# Substitutions in a nanobody against an actinomycete monooxygenase

A tryptophan on a β-strand marks the site studied here on the antibiotic biosynthesis monooxygenase from Actinomycetes. It shares the surface with phenylalanines, charged strand residues and acidic loops. The binder is a nanobody (VHH). All structures and outcomes below come from computation, with no measured affinity behind them.

Target sequence: MLEITVRTEDGERHVGVSAEELAGLVRRIGGEGDHFLVIERIPDETHVFAQVWHATGDDYTVEHRDGAAKRHFGARTEELDTVIAAVTGWARKEQGWDSALDWSRLRV

Starting binder sequence: QLQLVESGGGLVQAGGSMRLSCAASGSISIKFMGWHRQAPGKQRELVAAILGGFTWYDDSVKGRFTISRDNTKNTVYLQMNSLKVEDTAVYYCARIKRLFSEADYWGQGTQVTVSS

Structure prediction before any mutation:
């Protein structure tokens, strides 16, 4: 059980999801009306989150914000399993969760 | 080229309500739309954002402000209730690609002044 809330484009709110449920939610995005999700840890902080954006046929875009606009990072990949591993590791605060993606600081 | 025009700002007493509108010259149905504000001496910051059924609010406005949109009118709204003096700012409508991404279109802004 991951201590996160997952919120989706169509307004779904999933509280306290398993790693398998998170993987399923990430796998699901890509179609009309369902291009992204936002992941927040419990308890939440307004400027601490991860998000995944995907449209079918395009790369995944993964972003995370670590408490401030200056700490906002993004990466892209074609690989669903890489995205799932990264956001699951982010949710667990695992050391090295970010090592498989090439993160850049985004101007926001 | 998208144009955004804000309206509905003005002077209001603390505790009062105000509704801002943002009319877009083109479709906004598949884009994040955000309301940002800039108080005197502060940086512009995102206050609320909407795409589809997803909404986001800054902590300073949660429970008091509601973002909504009417895709048939290409219009985004910000309903502001229980207004405080610290809500005084120029409010800007913007289109953004993702939550907290850089805006690619801005309105000219509308002044909201909350008096005590």
């Amino acid at each position: 059980m991951l201590e996160i809330t997952v919120r989706t484009e169509d307004g779904e709110r999933h509280v306290g999801v398993s790693a398998e449920e998170l993987a399923g939610l990430v796998r699901r995005i890509g179609g009309e009306g369902d291009h992204f999700l936002v992941i927040e840890r419990i308890p939440d902080e307004t400027h601490v989150f991860a998000q995944v954006w995907h449209a079918t046929g395009d790369d995944y875009t993964v972003e995370h914000r670590d408490g401030a606009a200056k700490r906002h990072f993004g990466a892209r990949t074609e690989e669903l399993d890489t995205v799932i591993a990264a956001v699951t590791g982010w949710a667990r605060k695992e050391q090295g969760w970010d090592s498989a993606l090439d993160w850049s600081r985004l101007r926001v | 080229q998208l144009q955004l025009v804000e309206s509905g700002g003005g002077l209001v007493q603390a505790g009062g309500s105000m509704r801002l509108s943002c009319a877009a010259s083109g479709s906004i149905s598949i884009k994040f739309m955000g309301w940002h504000r800039q108080a005197p001496g502060k940086q512009r910051e995102l206050v609320a954002a909407i795409l589809g059924g997803f909404t986001w609010y800054d902590d300073s406005v949660k429970g008091r402000f509601t973002i909504s949109r009417d895709n048939t009118k290409n219009t985004v709204y910000l309903q502001m209730n229980s207004l405080k003096v610290e809500d005084t700012a120029v409010y800007y409508c913007a289109r953004i690609k993702r939550l907290f991404s850089e805006a690619d279109y801005w309105g000219q802004g509308t002044q909201v002044t909350v008096s005590s």

Numbering is sequential along each chain and follows no antibody scheme. Residues belong to the binder unless assigned to the target. Each mutant is compared with the parent sequence, the best design up to that point.

## Thr55Tyr

Thr55 in CDR2 makes a backbone hydrogen bond to target Arg7. If Thr55Tyr is made, the binder is predicted to bind the target better, and this mutant becomes the parent sequence.

Tyr55 keeps the same bond, so the gain may be indirect. Phe32, Leu99 and Phe100 gain contact with target Glu9, Phe49 and His72, respectively, while Leu51 loses target Trp53.

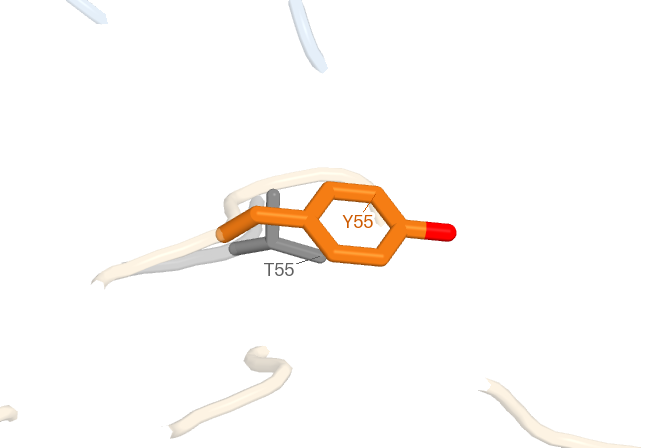
Thr55Tyr, with the old side chain gray and the new one orange; target residues, blue in close-ups, are too distant to appear here. These views use one predicted model apiece and draw its polar contacts as dashes; the text follows the consensus of the predictions, so the two can differ.

## Lys97Phe

Lys97 in CDR3 only grazes target Trp53. Once Lys97Phe is in the sequence, predicted affinity is essentially unchanged, and the substitution is not kept. The phenylalanine is just as peripheral, apparently too far from the tryptophan to stack against it.

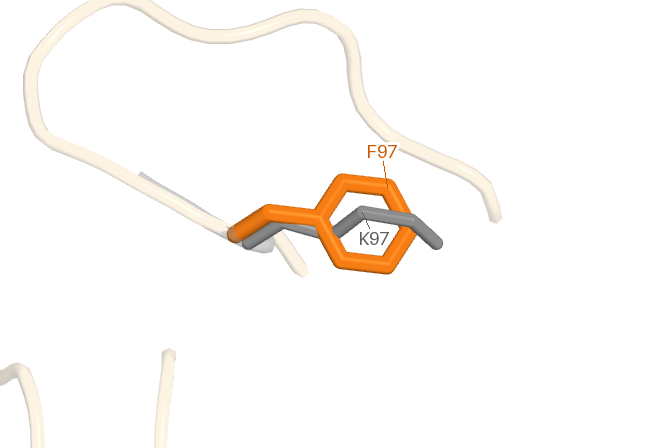
Lys97Phe, with no target residue near enough to draw.

## Leu51Ile, Tyr55Ile, Tyr57Gly and Asp58Ile

In CDR2, Leu51 rests against target Phe36, Tyr55 bonds to target Arg7, Tyr57 skims target Thr46, and Asp58 hydrogen-bonds to target His47. For these substitutions together, the computed binding verdict is strongly unfavorable, and the parent sequence stands.

Ile51 and Ile55 preserve their predecessors' contacts, but the Ile58 side chain cannot hydrogen-bond. Phe32 also loses target Phe36, and Phe100 loses target His47. The missing bond or a looser backbone at Gly57 could contribute, though neither is tested alone.

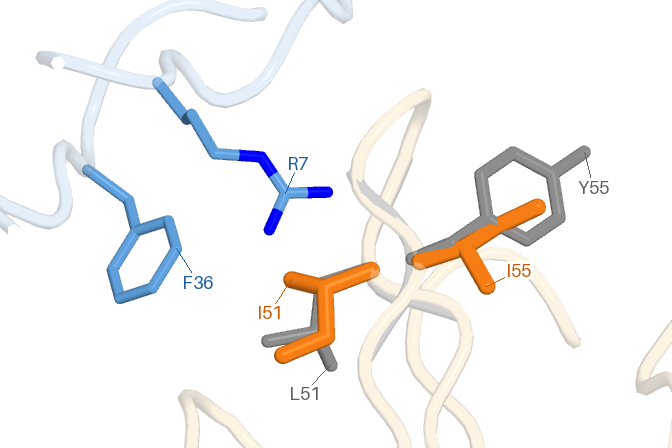
Leu51Ile and Tyr55Ile with target Arg7 and Phe36.

## Tyr57Trp and Phe100Gly

Tyr57 lies at the margin of the interface, while Phe100 in CDR3 presses against target His47, Phe49, Arg65 and His72. If Tyr57Trp and Phe100Gly are made, the binder is expected to bind better, and both enter the parent sequence.

Trp57 remains marginal near target Thr46, and Gly100 only brushes target Arg65, His72 and Val108. These contacts do not explain the gain. Glycine may let CDR3 settle with less strain, but its effect cannot be separated from that of Trp57.

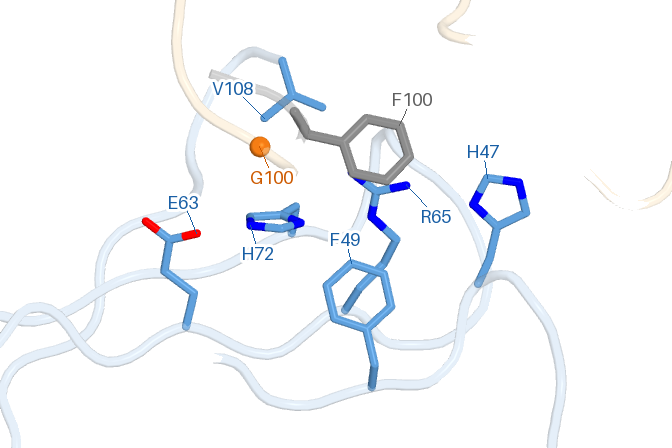
Phe100Gly with target His47, Phe49, Glu63, Arg65, His72 and Val108.

## Gly53Lys

Gly53 in CDR2 shares a backbone-to-backbone hydrogen bond with target Glu9. With Gly53Lys in the sequence, modelled affinity is about the same, so the parent sequence is retained.

Lys53 keeps the bond and reaches target Asp10, while Phe32 loses contact with target Glu9. A positive side chain seems compatible with this acidic loop, although it forms no salt bridge.

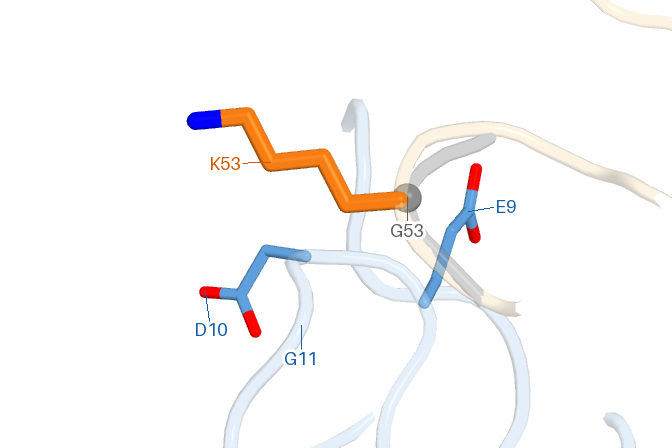
Gly53Lys with target Glu9, Asp10 and Gly11.

## Lys31Tyr

Lys31 in CDR1 forms salt bridges with target Glu9 and Glu32. Looking at Lys31Tyr, the predicted binding verdict is neutral, and the substitution is set aside.

Tyr31 finds no stable partner, and Leu51 replaces Phe32 against target Glu9. The salt bridges appear to add little, as is common when water competes for charged groups.

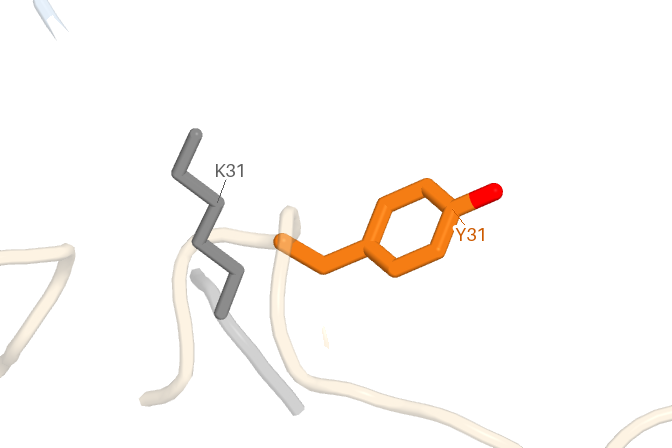
Lys31Tyr, with the old binder laid onto the new pose and no target residue close enough to draw.

## Phe32Tyr, Leu51Ile, Gly52Ala and Gly53Ser

Phe32 in CDR1 contacts target Glu9 and, like Leu51, target Phe36. Gly52 lies lightly against target Glu9, and Gly53 bonds to that residue's backbone. If all four substitutions are made, the binder is predicted to bind far worse, and none is kept.

Tyr32 hydrogen-bonds to target Glu9 but leaves target Phe36, which Ile51 still contacts. Ala52 presses against target Glu9, and Ser53 lacks the backbone bond. Crowding in this turn and lost aromatic packing are both plausible causes.

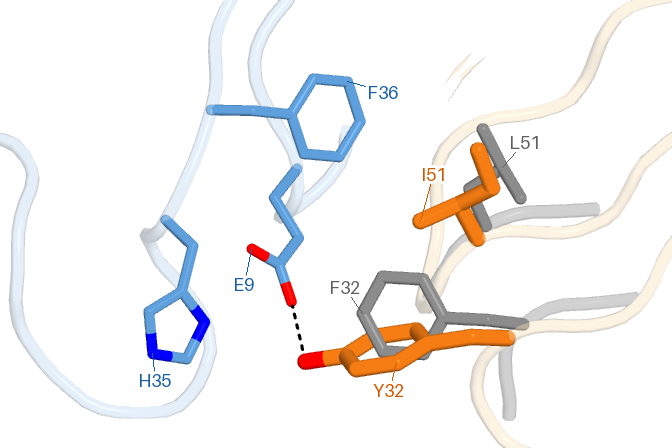
Phe32Tyr and Leu51Ile with target Glu9, His35 and Phe36.

## Gly53Asp, Tyr55His, Asp58Tyr and Leu99Phe

Gly53, Tyr55 and Asp58 hydrogen-bond to target Glu9, Arg7 and His47, respectively. Leu99 in CDR3 lies against target Phe49 and makes a backbone hydrogen bond to target Gln51. Once these substitutions are in the sequence, predicted affinity is much lower, and the parent sequence stays.

The mutant cannot be placed reliably on the target, so its contacts offer no explanation. Repulsion between Asp53 and the acidic target loop is one possibility.

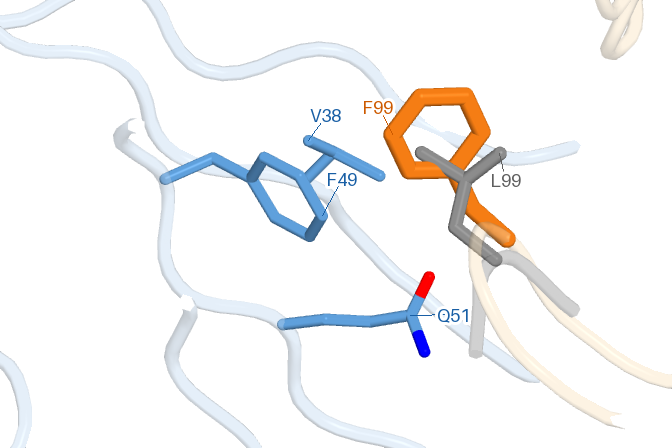
Leu99Phe with target Val38, Phe49 and Gln51.

## Phe54Asn

Phe54 in CDR2 nestles against target Arg7, Phe36 and Val38, and its backbone bonds to that of target Glu9. For Phe54Asn, the computed binding verdict is strongly unfavorable, and phenylalanine is retained.

Asn54 has only a glancing contact with target Arg7, and the bond from Tyr55 to that residue disappears. The ring probably both covers a hydrophobic patch and holds the neighboring backbone in register, which a small polar amide is poorly suited to do.

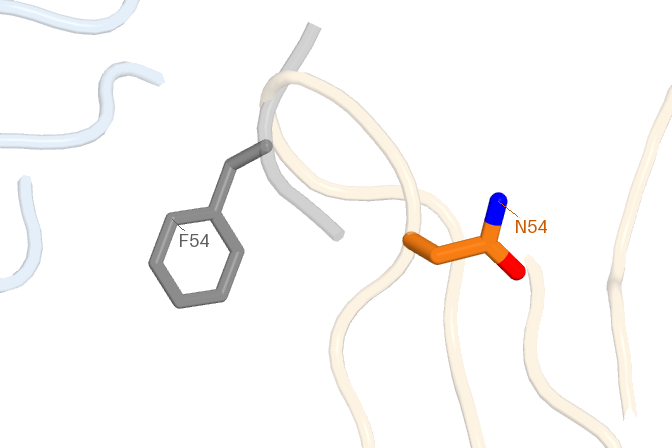
Phe54Asn, with the old binder laid onto the new pose and no target residue within drawing range.

## Gly100Ile

Gly100 sits loosely beside target Arg65, His72 and Val108. If Gly100Ile is made, the binder is expected to bind far worse, so glycine stays.

Ile100 reaches target Phe49, and Leu99 gains target Trp53 and Thr61. However, Arg98 loses its salt bridge with target Glu63 and approaches the like-charged target Arg76, while Phe54 loses its backbone bond. The branched side chain seems to rearrange CDR3 at a cost that outweighs the added packing.

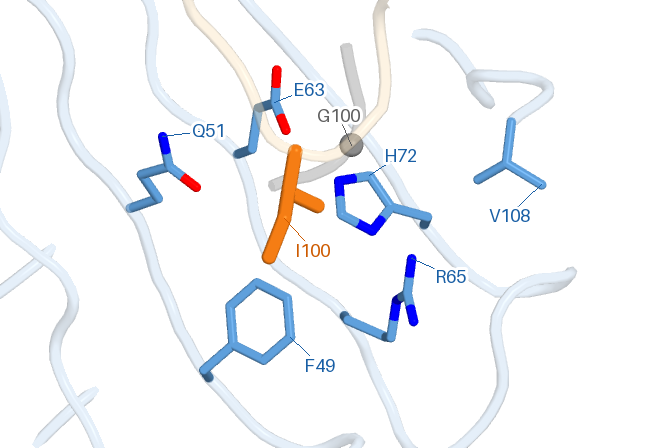
Gly100Ile with target Phe49, Gln51, Glu63, Arg65, His72 and Val108.

## Gly52Tyr and Trp56His

In CDR2, Gly52 grazes target Glu9, and Trp56 lies against target Thr46 and His47. Once Gly52Tyr and Trp56His are in the sequence, modelled affinity is much lower, and neither is carried forward.

No dependable binding arrangement emerges. Tyrosine may crowd the turn, or histidine may cover too little of the target loop, but the mutant does not distinguish these causes.

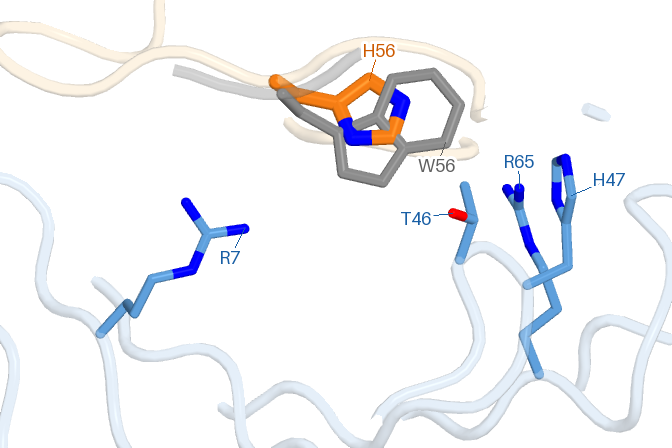
Trp56His, with the mutant laid onto the earlier design's pose beside target Arg7, Thr46, His47 and Arg65.

## Leu51Ala and Tyr55Thr

Leu51 contacts target Phe36, and Tyr55 makes its backbone bond to target Arg7. Looking at Leu51Ala with Tyr55Thr, the predicted binding verdict is neutral, leaving the parent sequence unchanged.

Both interactions survive with the smaller residues, although Phe32 loses target Glu9. Neither position appears to need bulk in this background, despite the earlier gain with Tyr55.

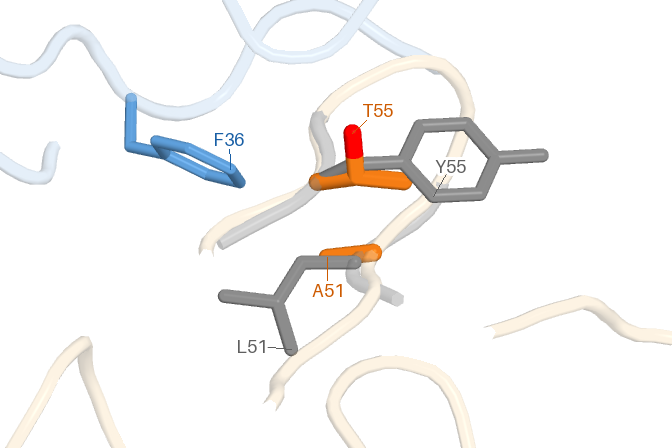
Leu51Ala and Tyr55Thr with target Phe36.

## Lys31Tyr and Tyr55Thr

Lys31 pairs with target Glu9 and Glu32, while Tyr55 bonds to target Arg7. If Lys31Tyr and Tyr55Thr are made, the binder is predicted to bind about equally well, and the pair is not adopted.

Thr55 keeps the bond, Tyr31 makes no lasting contact, and Phe32 loses target Glu9. Framework Lys62 gains a salt bridge with target Asp44. The charge at position 31 again seems dispensable.

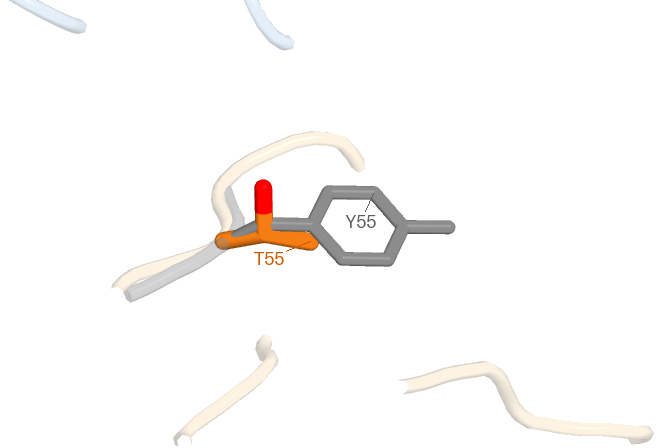
Tyr55Thr, with no target residue near enough to show.

## Phe32Arg and Glu102Asp

Phe32 rests against target Glu9 and Phe36, and Glu102 in CDR3 just reaches target Arg107. With Phe32Arg and Glu102Asp in the sequence, expected affinity is much lower, and the parent sequence stands.

Arg32 contacts target Phe36 and Trp53 and forms a salt bridge with target Glu9, while Asp102 has no consistent partner. The binder shifts, and Lys31 gains a salt bridge with target Asp10. Gly53 and Phe54, however, lose their backbone bonds to target Glu9, and Phe54 trades target Phe36 for target Glu40. The new charge pairs apparently cannot compensate for a displaced CDR2.

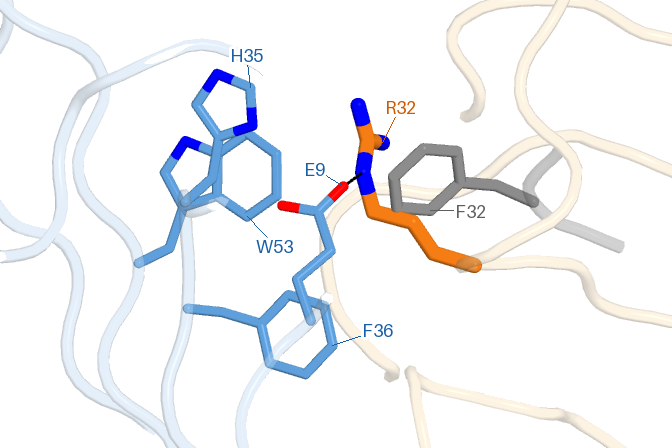
Phe32Arg with target Glu9, His35, Phe36 and Trp53.

## Trp56Gln

Trp56 covers Thr46 and His47 in a target loop. For Trp56Gln, the computed binding verdict is strongly unfavorable, and tryptophan stays.

The mutant's position on the target is too uncertain to assign contacts. The broad indole probably supplies a packing surface that flexible, polar glutamine cannot, which also fits the result for the mutant containing His56.

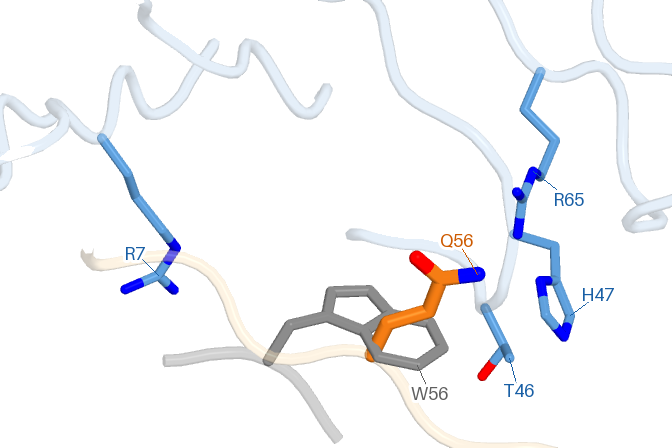
Trp56Gln with target Arg7, Thr46, His47 and Arg65.

## Phe32Met, Gly53Lys, Tyr55Thr and Trp57Tyr

Phe32 contacts target Glu9 and Phe36, Gly53 bonds to target Glu9, Tyr55 bonds to target Arg7, and Trp57 skims target Thr46. If these four substitutions are made, the binder is predicted to bind better, and the mutant becomes the parent sequence.

Met32 spans target Phe36 and Trp53, Lys53 reaches target Asp10, and the backbone bonds persist. Leu51 gains target Glu9, and Lys62 pairs with target Asp44. Flexible, nonpolar methionine may fit the aromatic patch without displacing CDR2, but its contribution is not isolated.

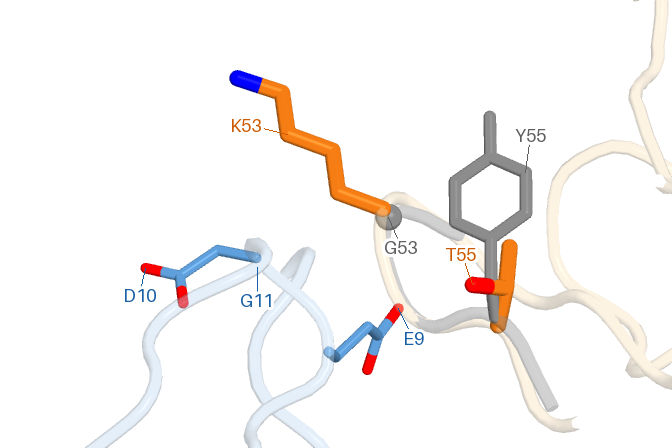
Gly53Lys and Tyr55Thr with target Glu9, Asp10 and Gly11.

## Gly100Ser

In this parent sequence, Gly100 makes a backbone hydrogen bond to target Arg65. Once Gly100Ser is in the sequence, predicted affinity is much lower, and glycine is retained.

Ser100 loses that bond and makes only faint contacts, including with target Glu63, Arg65 and His72. Leu99 loses both its packing against target Val38 and its backbone bond to target Gln51. Since small, polar serine and larger, nonpolar isoleucine both fare poorly, the loop may prefer a conformation most accessible to glycine.

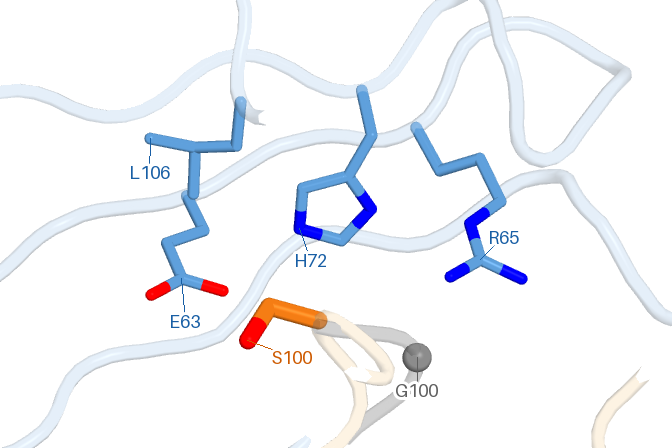
Gly100Ser with target Glu63, Arg65, His72 and Leu106.

## The best design and what the target favors

The best design carries Phe32Met, Gly53Lys and Phe100Gly, with positions 55 and 57 back at their starting residues. It is predicted to bind far better than the starting sequence, and its interface is modelled with confidence.

Best binder sequence: QLQLVESGGGLVQAGGSMRLSCAASGSISIKMMGWHRQAPGKQRELVAAILGKFTWYDDSVKGRFTISRDNTKNTVYLQMNSLKVEDTAVYYCARIKRLGSEADYWGQGTQVTVSS

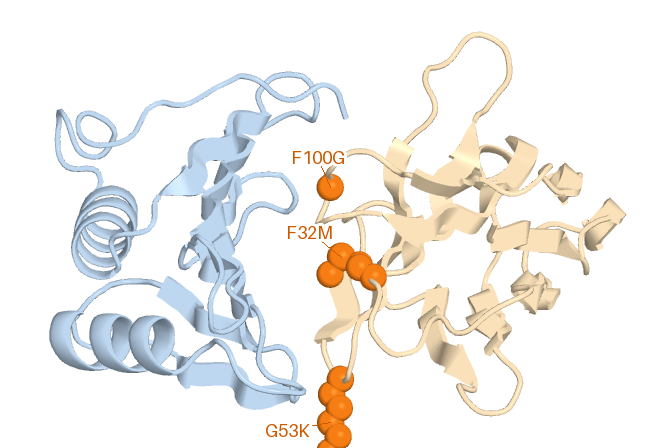
The whole final complex, with the target pale blue, the binder pale orange and side chains that differ from the start as orange spheres.

The predictions favor an interface built on CDR2. Aromatic Phe54 covers target Arg7, Phe36 and Val38, Trp56 covers target Thr46 and His47, and positions 53 to 55 make backbone hydrogen bonds to target Glu9 and Arg7. Nonpolar residues at 32 and 51 suit target Phe36 and Trp53. Asp58, Asp59 and Lys62 add polar contacts with target His47, Thr46 and Asp44, respectively, though none is tested alone. In CDR3, the favored arrangement has Arg98 paired with target Glu63, Leu99 against target Val38 and Phe49, and glycine at 100.

Positions 31, 55, 57 and 97 appear more permissive, and 53 accepts lysine. The predictions disfavor smaller polar residues at 54 or 56, serine or isoleucine at 100, and combinations that enlarge Gly52, replace Asp58 or put tyrosine or arginine at 32. Added contacts are not expected to help when they cost the CDR2 backbone bonds or the Arg98 salt bridge.